The target is a single-strand DNA-binding protein from Dermacoccaceae: MTTTPPPDTLVHCNEVHLIGVVRAEPEVRTLPSGDEIVALRVAVERAAADRRSARSPRSDLFDVTCFSAATRRTGRSLADGDLVELRGAMRRNVRRGPGGVTSRMDLEARTLSRRSPRRSAG

The starting binder is an antibody Fv, with VH and VL each numbered sequentially: VH: EVQLVQSGAEVKKPGESLKISCKASGYSFIYYWIGWVRQMPGKGLEWMGIIYPFESDIRYSPSFQGQVTISADKSISTAYLQWSSLKASDTAMYYCARLHPILNSFRYWGQGTLVTVSS VL: DIQMTQSPSSLSASVGDRVTITCQASQDINYYLNWYQQKPGKAPKLLIYDAKTLQTGVPSRFSGSGSGTDFTLTISSLQPEDIATYYCQQGYDWYIFTFGQGTKVEIK

Every structure and binding outcome here comes from computation rather than experiment.

## Trial 1: VH Trp33

Q: Does VH Trp33Ser reduce binding to the target?

A: No, it increases predicted binding and becomes the baseline. Neither side chain holds a steady target contact, so the benefit is probably indirect. With the smaller serine in place, VH Glu55 gains a salt bridge to target Arg41, while VH Tyr52 loses its hydrogen bond to that arginine and its contact with target Leu61.

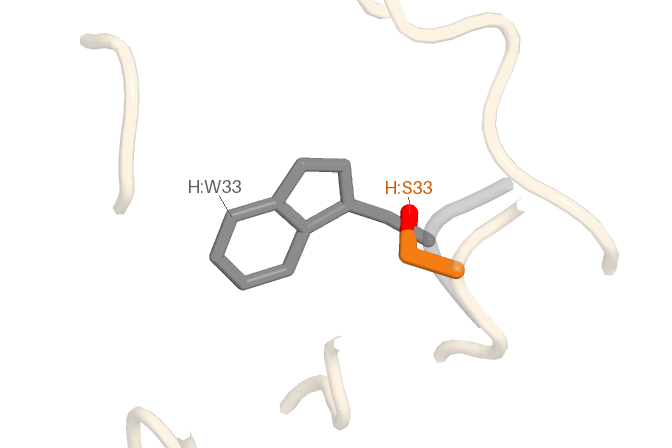
VH Trp33Ser, with the old side chain gray and the new one orange; target residues, blue elsewhere, are too distant to appear. Each close-up shows one of several predicted models, with close polar atoms joined by dashes; the description keeps to bonds found in a majority of the models.

## Trial 2: VL Tyr92

Q: How would you describe the impact of VL Tyr92Gln on binding?

A: Strongly negative, the prediction says. Tyrosine lies against target Arg95, hydrogen-bonds to it through the backbone, and also bonds to the backbone of target Arg96. Glutamine keeps only the packing. VL Gly91 picks up a backbone hydrogen bond to Arg95, apparently too little to compensate.

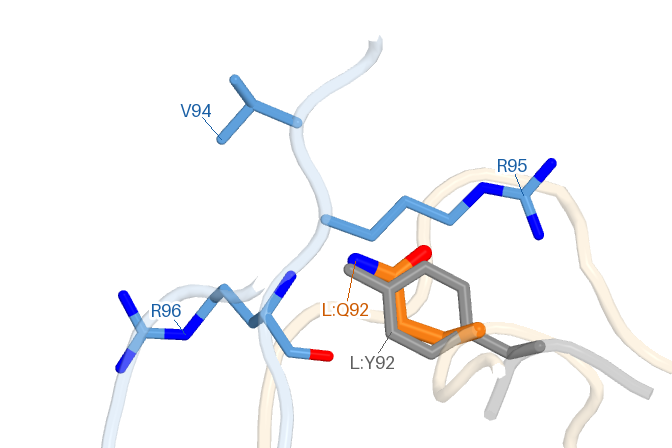
VL Tyr92Gln beside target Val94, Arg95 and Arg96.

## Trial 3: VH Arg107 and VL Asp50

Q: What verdict would you give VH Arg107Lys/VL Asp50Glu?

A: Unfavourable; predicted binding goes down, although both charges are preserved. Lysine drops the salt bridge to target Glu27, and glutamate still pairs with target Arg29 but stops packing against it. The VH Glu55 salt bridge also goes, as does a backbone hydrogen bond between VH Ile102 and target Arg29. Either replacement could be responsible.

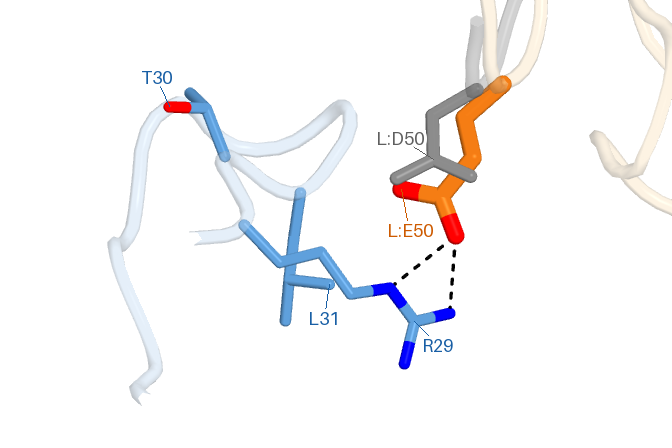
VL Asp50Glu beside target Arg29, Thr30 and Leu31.

## Trial 4: VL Trp94

Q: Does VL Trp94Gln reduce binding?

A: Yes, predicted binding falls sharply. Tryptophan spreads across two stretches of target strand, Asn93 to Arg95 and Thr102 to Arg104. The glutamine variant cannot be placed reliably, so its contacts are unknown, but losing that broad aromatic face is a plausible cause.

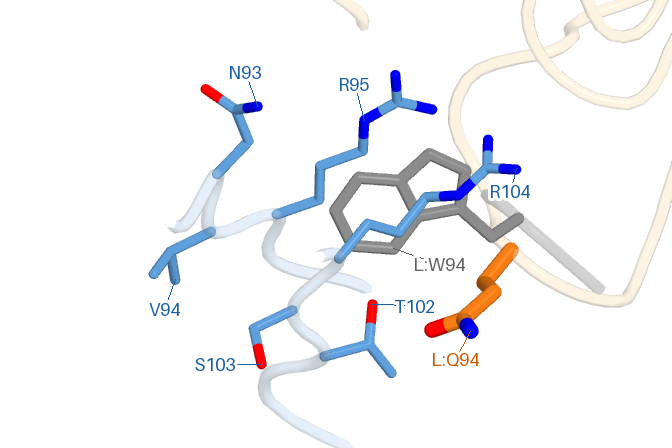
VL Trp94Gln with target Asn93 to Arg95 and Thr102 to Arg104.

## Trial 5: VH Phe54

Q: What impact does VH Phe54Tyr have on binding?

A: Negative, as modelled. Phenylalanine rests against target Asp60 and Leu61. Tyrosine keeps Leu61 but trades Asp60 for target Ser59, hydrogen-bonding to its backbone. The added hydroxyl may cost more in fit or lost hydration than that bond repays.

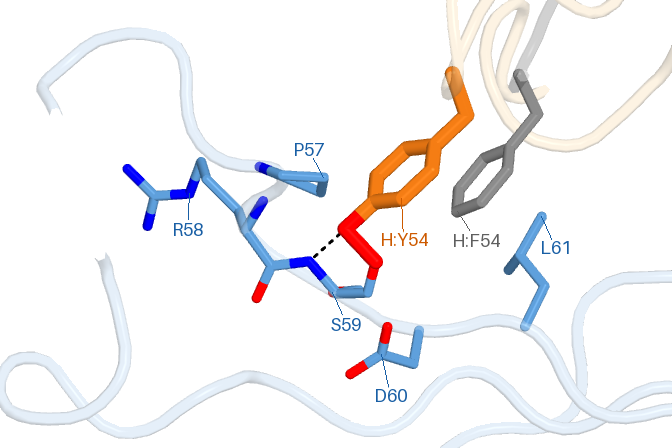
VH Phe54Tyr beside target Pro57 to Leu61.

## Trial 6: VH Pro101 and VL Trp94

Q: What is the verdict on VH Pro101Ile/VL Trp94Tyr?

A: Favourable; predicted binding goes up, and both replacements join the baseline. Proline touches only target Arg41, whereas isoleucine also reaches Ala24 and Glu27 and makes a backbone hydrogen bond to the latter. Tyrosine covers most of tryptophan's footprint and adds a hydrogen bond to target Arg95.

Elsewhere, VL Tyr49 and VL Thr53 bond to the backbone of target Thr30, and VL Asp50 meets target Pro32, while VH Arg107 loses its salt bridge. Both replacements offer packing with new hydrogen-bonding options, but neither can be credited alone.

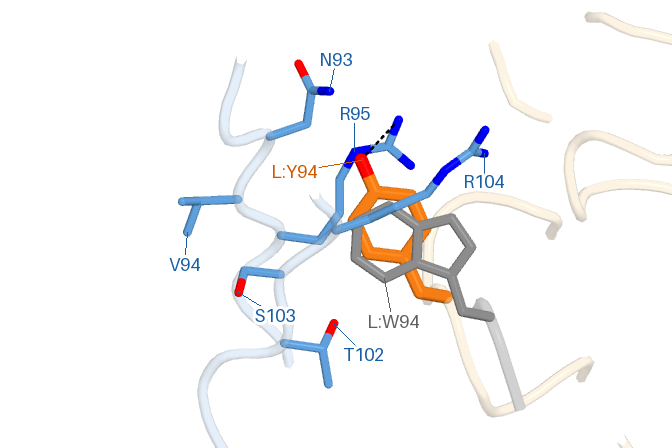
VL Trp94Tyr with target Asn93 to Arg95 and Thr102 to Arg104.

## Trial 7: VH Tyr32

Q: Does VH Tyr32Asn weaken binding?

A: Yes, it lowers predicted binding. Tyrosine covers target Ala24 and hydrogen-bonds to the backbone of target Glu25. Asparagine seems too short, merely grazing target Ala24 and Arg41. VH Ile101 also loses its hold on target Glu27 and Arg41, though it gains a backbone bond to target Arg104 and the VH Arg107 salt bridge returns.

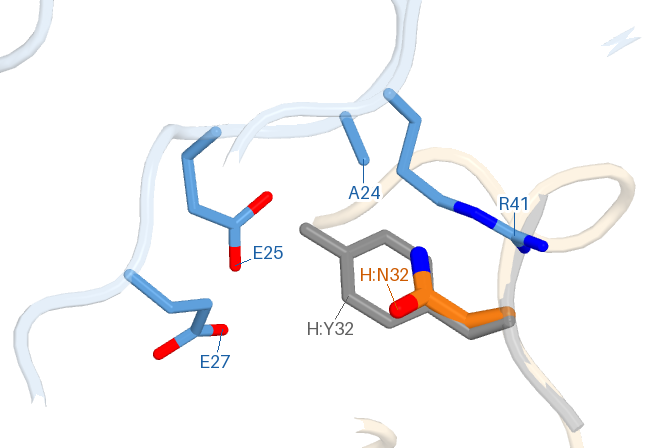
VH Tyr32Asn near target Ala24, Glu25, Glu27 and Arg41.

## Trial 8: VH Arg98 and VH Ile102

Q: How would you describe the effect of VH Arg98Tyr/VH Ile102Leu?

A: Very negative for predicted binding. Tyrosine hydrogen-bonds to target Glu27, which arginine only brushes. Leucine keeps the contact with target Ala39 and adds a backbone bond to target Arg29. VH Ser28 does lose its hydrogen bond to target Asp80, but the contacts hardly explain so large a drop.

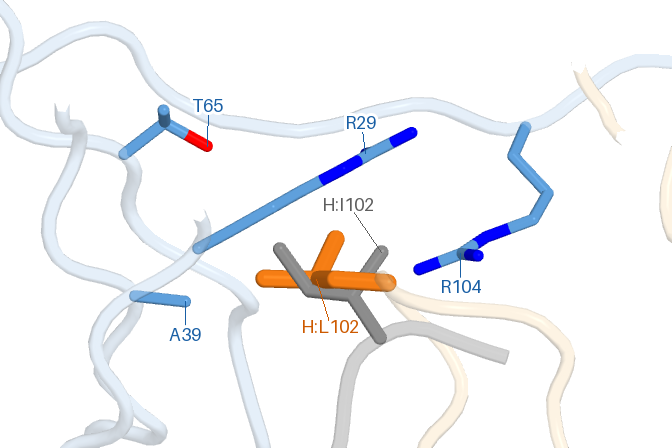
VH Ile102Leu among target Arg29, Ala39, Thr65 and Arg104.

## Trial 9: VH Arg98

Q: What verdict does VH Arg98Leu earn?

A: Unfavourable; computed binding goes far down. Leucine makes no lasting target contact, and at target Arg41 a hydrogen bond from VH Tyr52 replaces the VH Glu55 salt bridge. Since both designs lacking VH Arg98 fare badly, it may support the shape of CDR-H3 or supply useful charge near target Glu27.

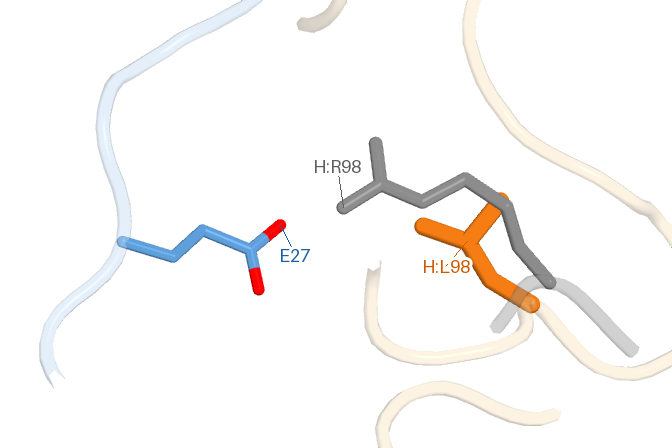
VH Arg98Leu near target Glu27.

## Trial 10: VL Asp50

Q: Does VL Asp50Met reduce binding?

A: Yes, a reduction is predicted. Methionine lies against target Leu31 and Pro32 but cannot form aspartate's salt bridge to target Arg29. VH His100 and VL Tyr49 gain contacts with that arginine, yet these appear to be worth less than an opposite charge.

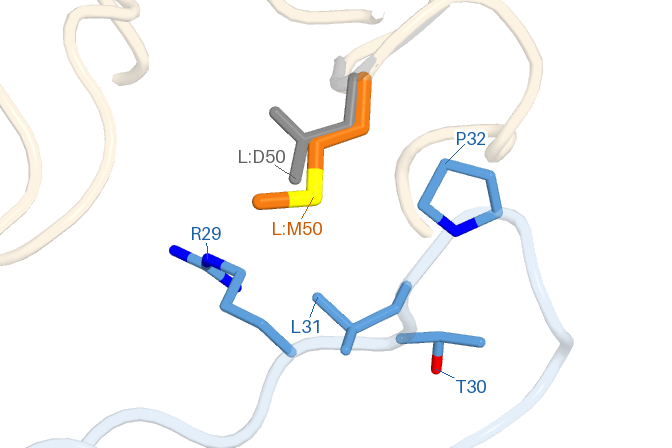
VL Asp50Met beside target Arg29 to Pro32.

## Trial 11: A base at VH 54

Q: How does VH Phe54Arg affect binding?

A: Very negatively, according to the prediction. The ring that sits on target Asp60 and Leu61 is gone, and no trustworthy binding arrangement emerges. Despite the nearby aspartate, a flexible, charged side chain seems a poor substitute for a compact hydrophobic one.

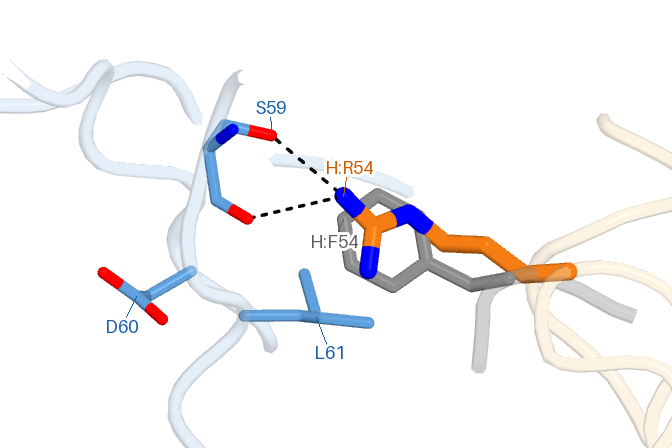
VH Phe54Arg with target Ser59, Asp60 and Leu61.

## Trial 12: An acid at VH 54

Q: What verdict would you give VH Phe54Asp?

A: Unfavourable; predicted binding drops steeply. Aspartate scarcely reaches target Leu61 and may be repelled by target Asp60. The VH Glu55 salt bridge disappears, and the backbone bond of VH Ile101 switches from target Glu27 to Arg104. Together, the tyrosine, arginine and aspartate results suggest that this patch prefers a nonpolar ring.

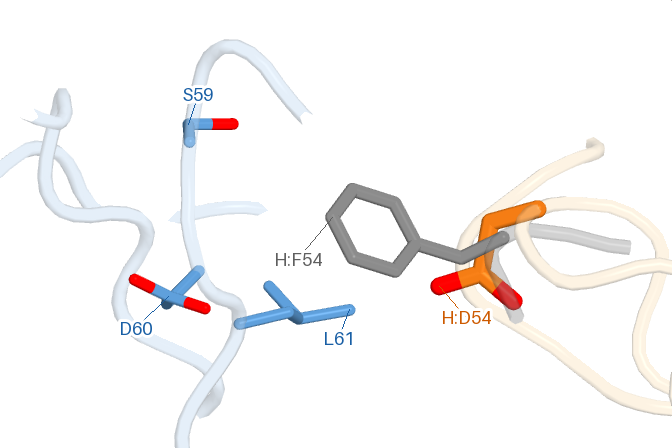
VH Phe54Asp with target Ser59, Asp60 and Leu61.

## Trial 13: VL Thr53 and VL Tyr95

Q: Does VL Thr53His/VL Tyr95Leu reduce binding?

A: Yes, and the predicted loss is large. Histidine spreads over target Thr30 to Pro32, bonding to the backbone of Leu31 instead of Thr30. Leucine touches target Thr102, as tyrosine does. The damage may lie elsewhere: VL Tyr49 loses its bond to target Thr30, VH Ile101 its bond to target Glu27, and VH Glu55 its salt bridge.

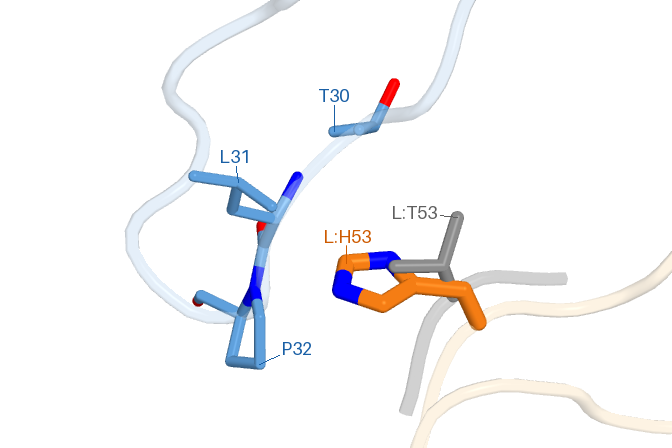
VL Thr53His beside target Thr30, Leu31 and Pro32.

## Trial 14: VH Ile102 and VL Tyr95

Q: How would you describe the impact of VH Ile102Arg/VL Tyr95Leu?

A: Negative for modelled binding. Arginine retains the contact with target Ala39, adding salt bridges to target Asp63 and Asp106 and hydrogen bonds to Thr65 and the Leu40 and Val64 backbones. Leucine still meets target Thr102. Target Arg41 exchanges its VH Glu55 salt bridge for hydrogen bonds with VH Tyr52 and VH Ile101.

Burying arginine's charge may be costly, or the fault may lie with VL Tyr95Leu, which the previous trial shares. Neither is tested alone.

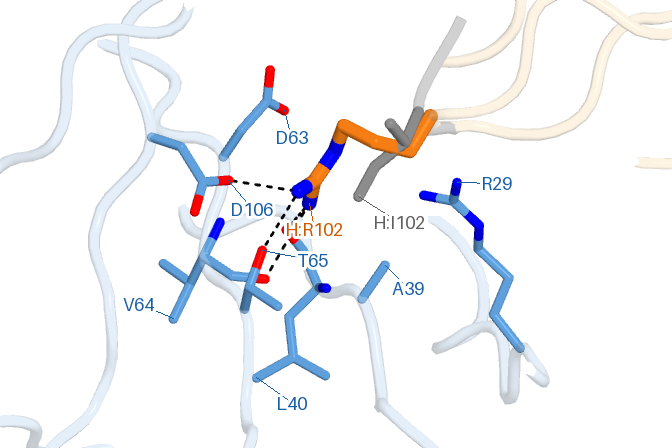
VH Ile102Arg among target residues including Ala39, Asp63, Thr65 and Asp106.

## Trial 15: VH Ile101 and VL Tyr92

Q: What is the verdict on VH Ile101Ser/VL Tyr92Ser?

A: Unfavourable; expected binding is much lower. In the baseline, isoleucine covers target Ala24, Glu27 and Arg41, while tyrosine holds target Arg95 and Arg96. The variant's placement is too uncertain to read contacts from, but serine is probably too small to preserve that packing. The two effects cannot be separated.

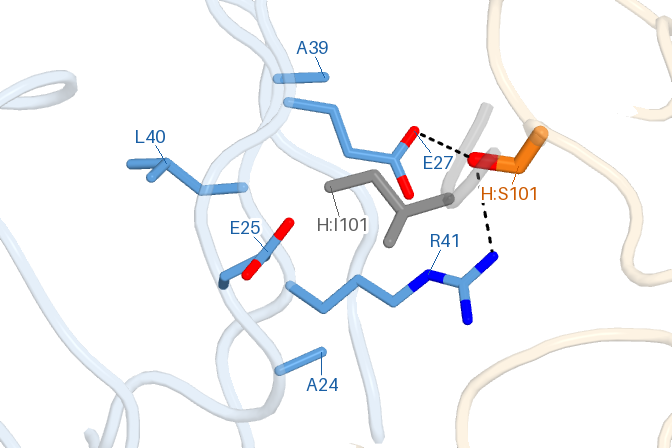
VH Ile101Ser with target residues including Ala24, Glu27 and Arg41.

## Trial 16: VH Tyr52

Q: Does VH Tyr52Arg reduce binding?

A: No, predicted binding increases, and the replacement enters the baseline. Tyrosine has no consistent target contact at this stage, whereas arginine lies against target Arg41. That brings like charges together, and the VH Glu55 salt bridge is lost. However, arginines can stack their flat ends, and VH Ile101 gains backbone hydrogen bonds to target Arg41 and Arg104, which may outweigh those costs.

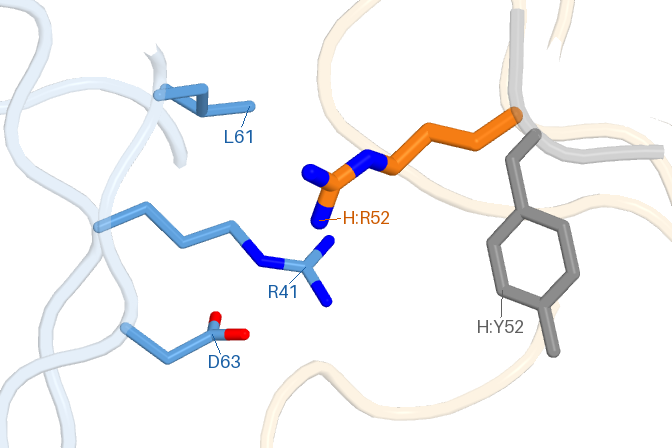
VH Tyr52Arg near target Arg41, Leu61 and Asp63.

## The resulting design

The best design carries VH Trp33Ser/VH Tyr52Arg/VH Pro101Ile/VL Trp94Tyr and is predicted to bind far better than the start, with a confidently modelled interface.

Its sequence is: VH: EVQLVQSGAEVKKPGESLKISCKASGYSFIYYSIGWVRQMPGKGLEWMGIIRPFESDIRYSPSFQGQVTISADKSISTAYLQWSSLKASDTAMYYCARLHIILNSFRYWGQGTLVTVSS VL: DIQMTQSPSSLSASVGDRVTITCQASQDINYYLNWYQQKPGKAPKLLIYDAKTLQTGVPSRFSGSGSGTDFTLTISSLQPEDIATYYCQQGYDYYIFTFGQGTKVEIK

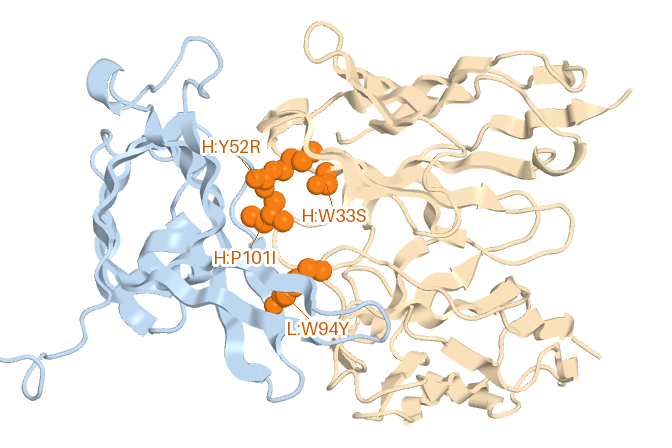
The final complex, with the target pale blue, the binder pale orange and side chains that differ from the start as orange spheres.

## What this target wants

The predictions favour aromatic side chains on the target's strands: VL Tyr92 and a tyrosine or tryptophan at VL 94 around target Arg95, and VH Phe54 on target Leu61. VH Tyr32 suits the loop at target Ala24 and Glu25. Around target Arg41, they favour VH Arg52 and VH Ile101, the latter gaining only in company with VL Tyr94. Serine is preferred to tryptophan at VH 33, away from direct contact.

They also favour keeping VL Asp50 opposite target Arg29, and keeping VH Arg98 despite its slight contact. They argue against swapping the contacting rings for small polar or charged side chains, and against assuming that an extra hydrogen bond or salt bridge must help, since several designs gain these and still lose predicted binding.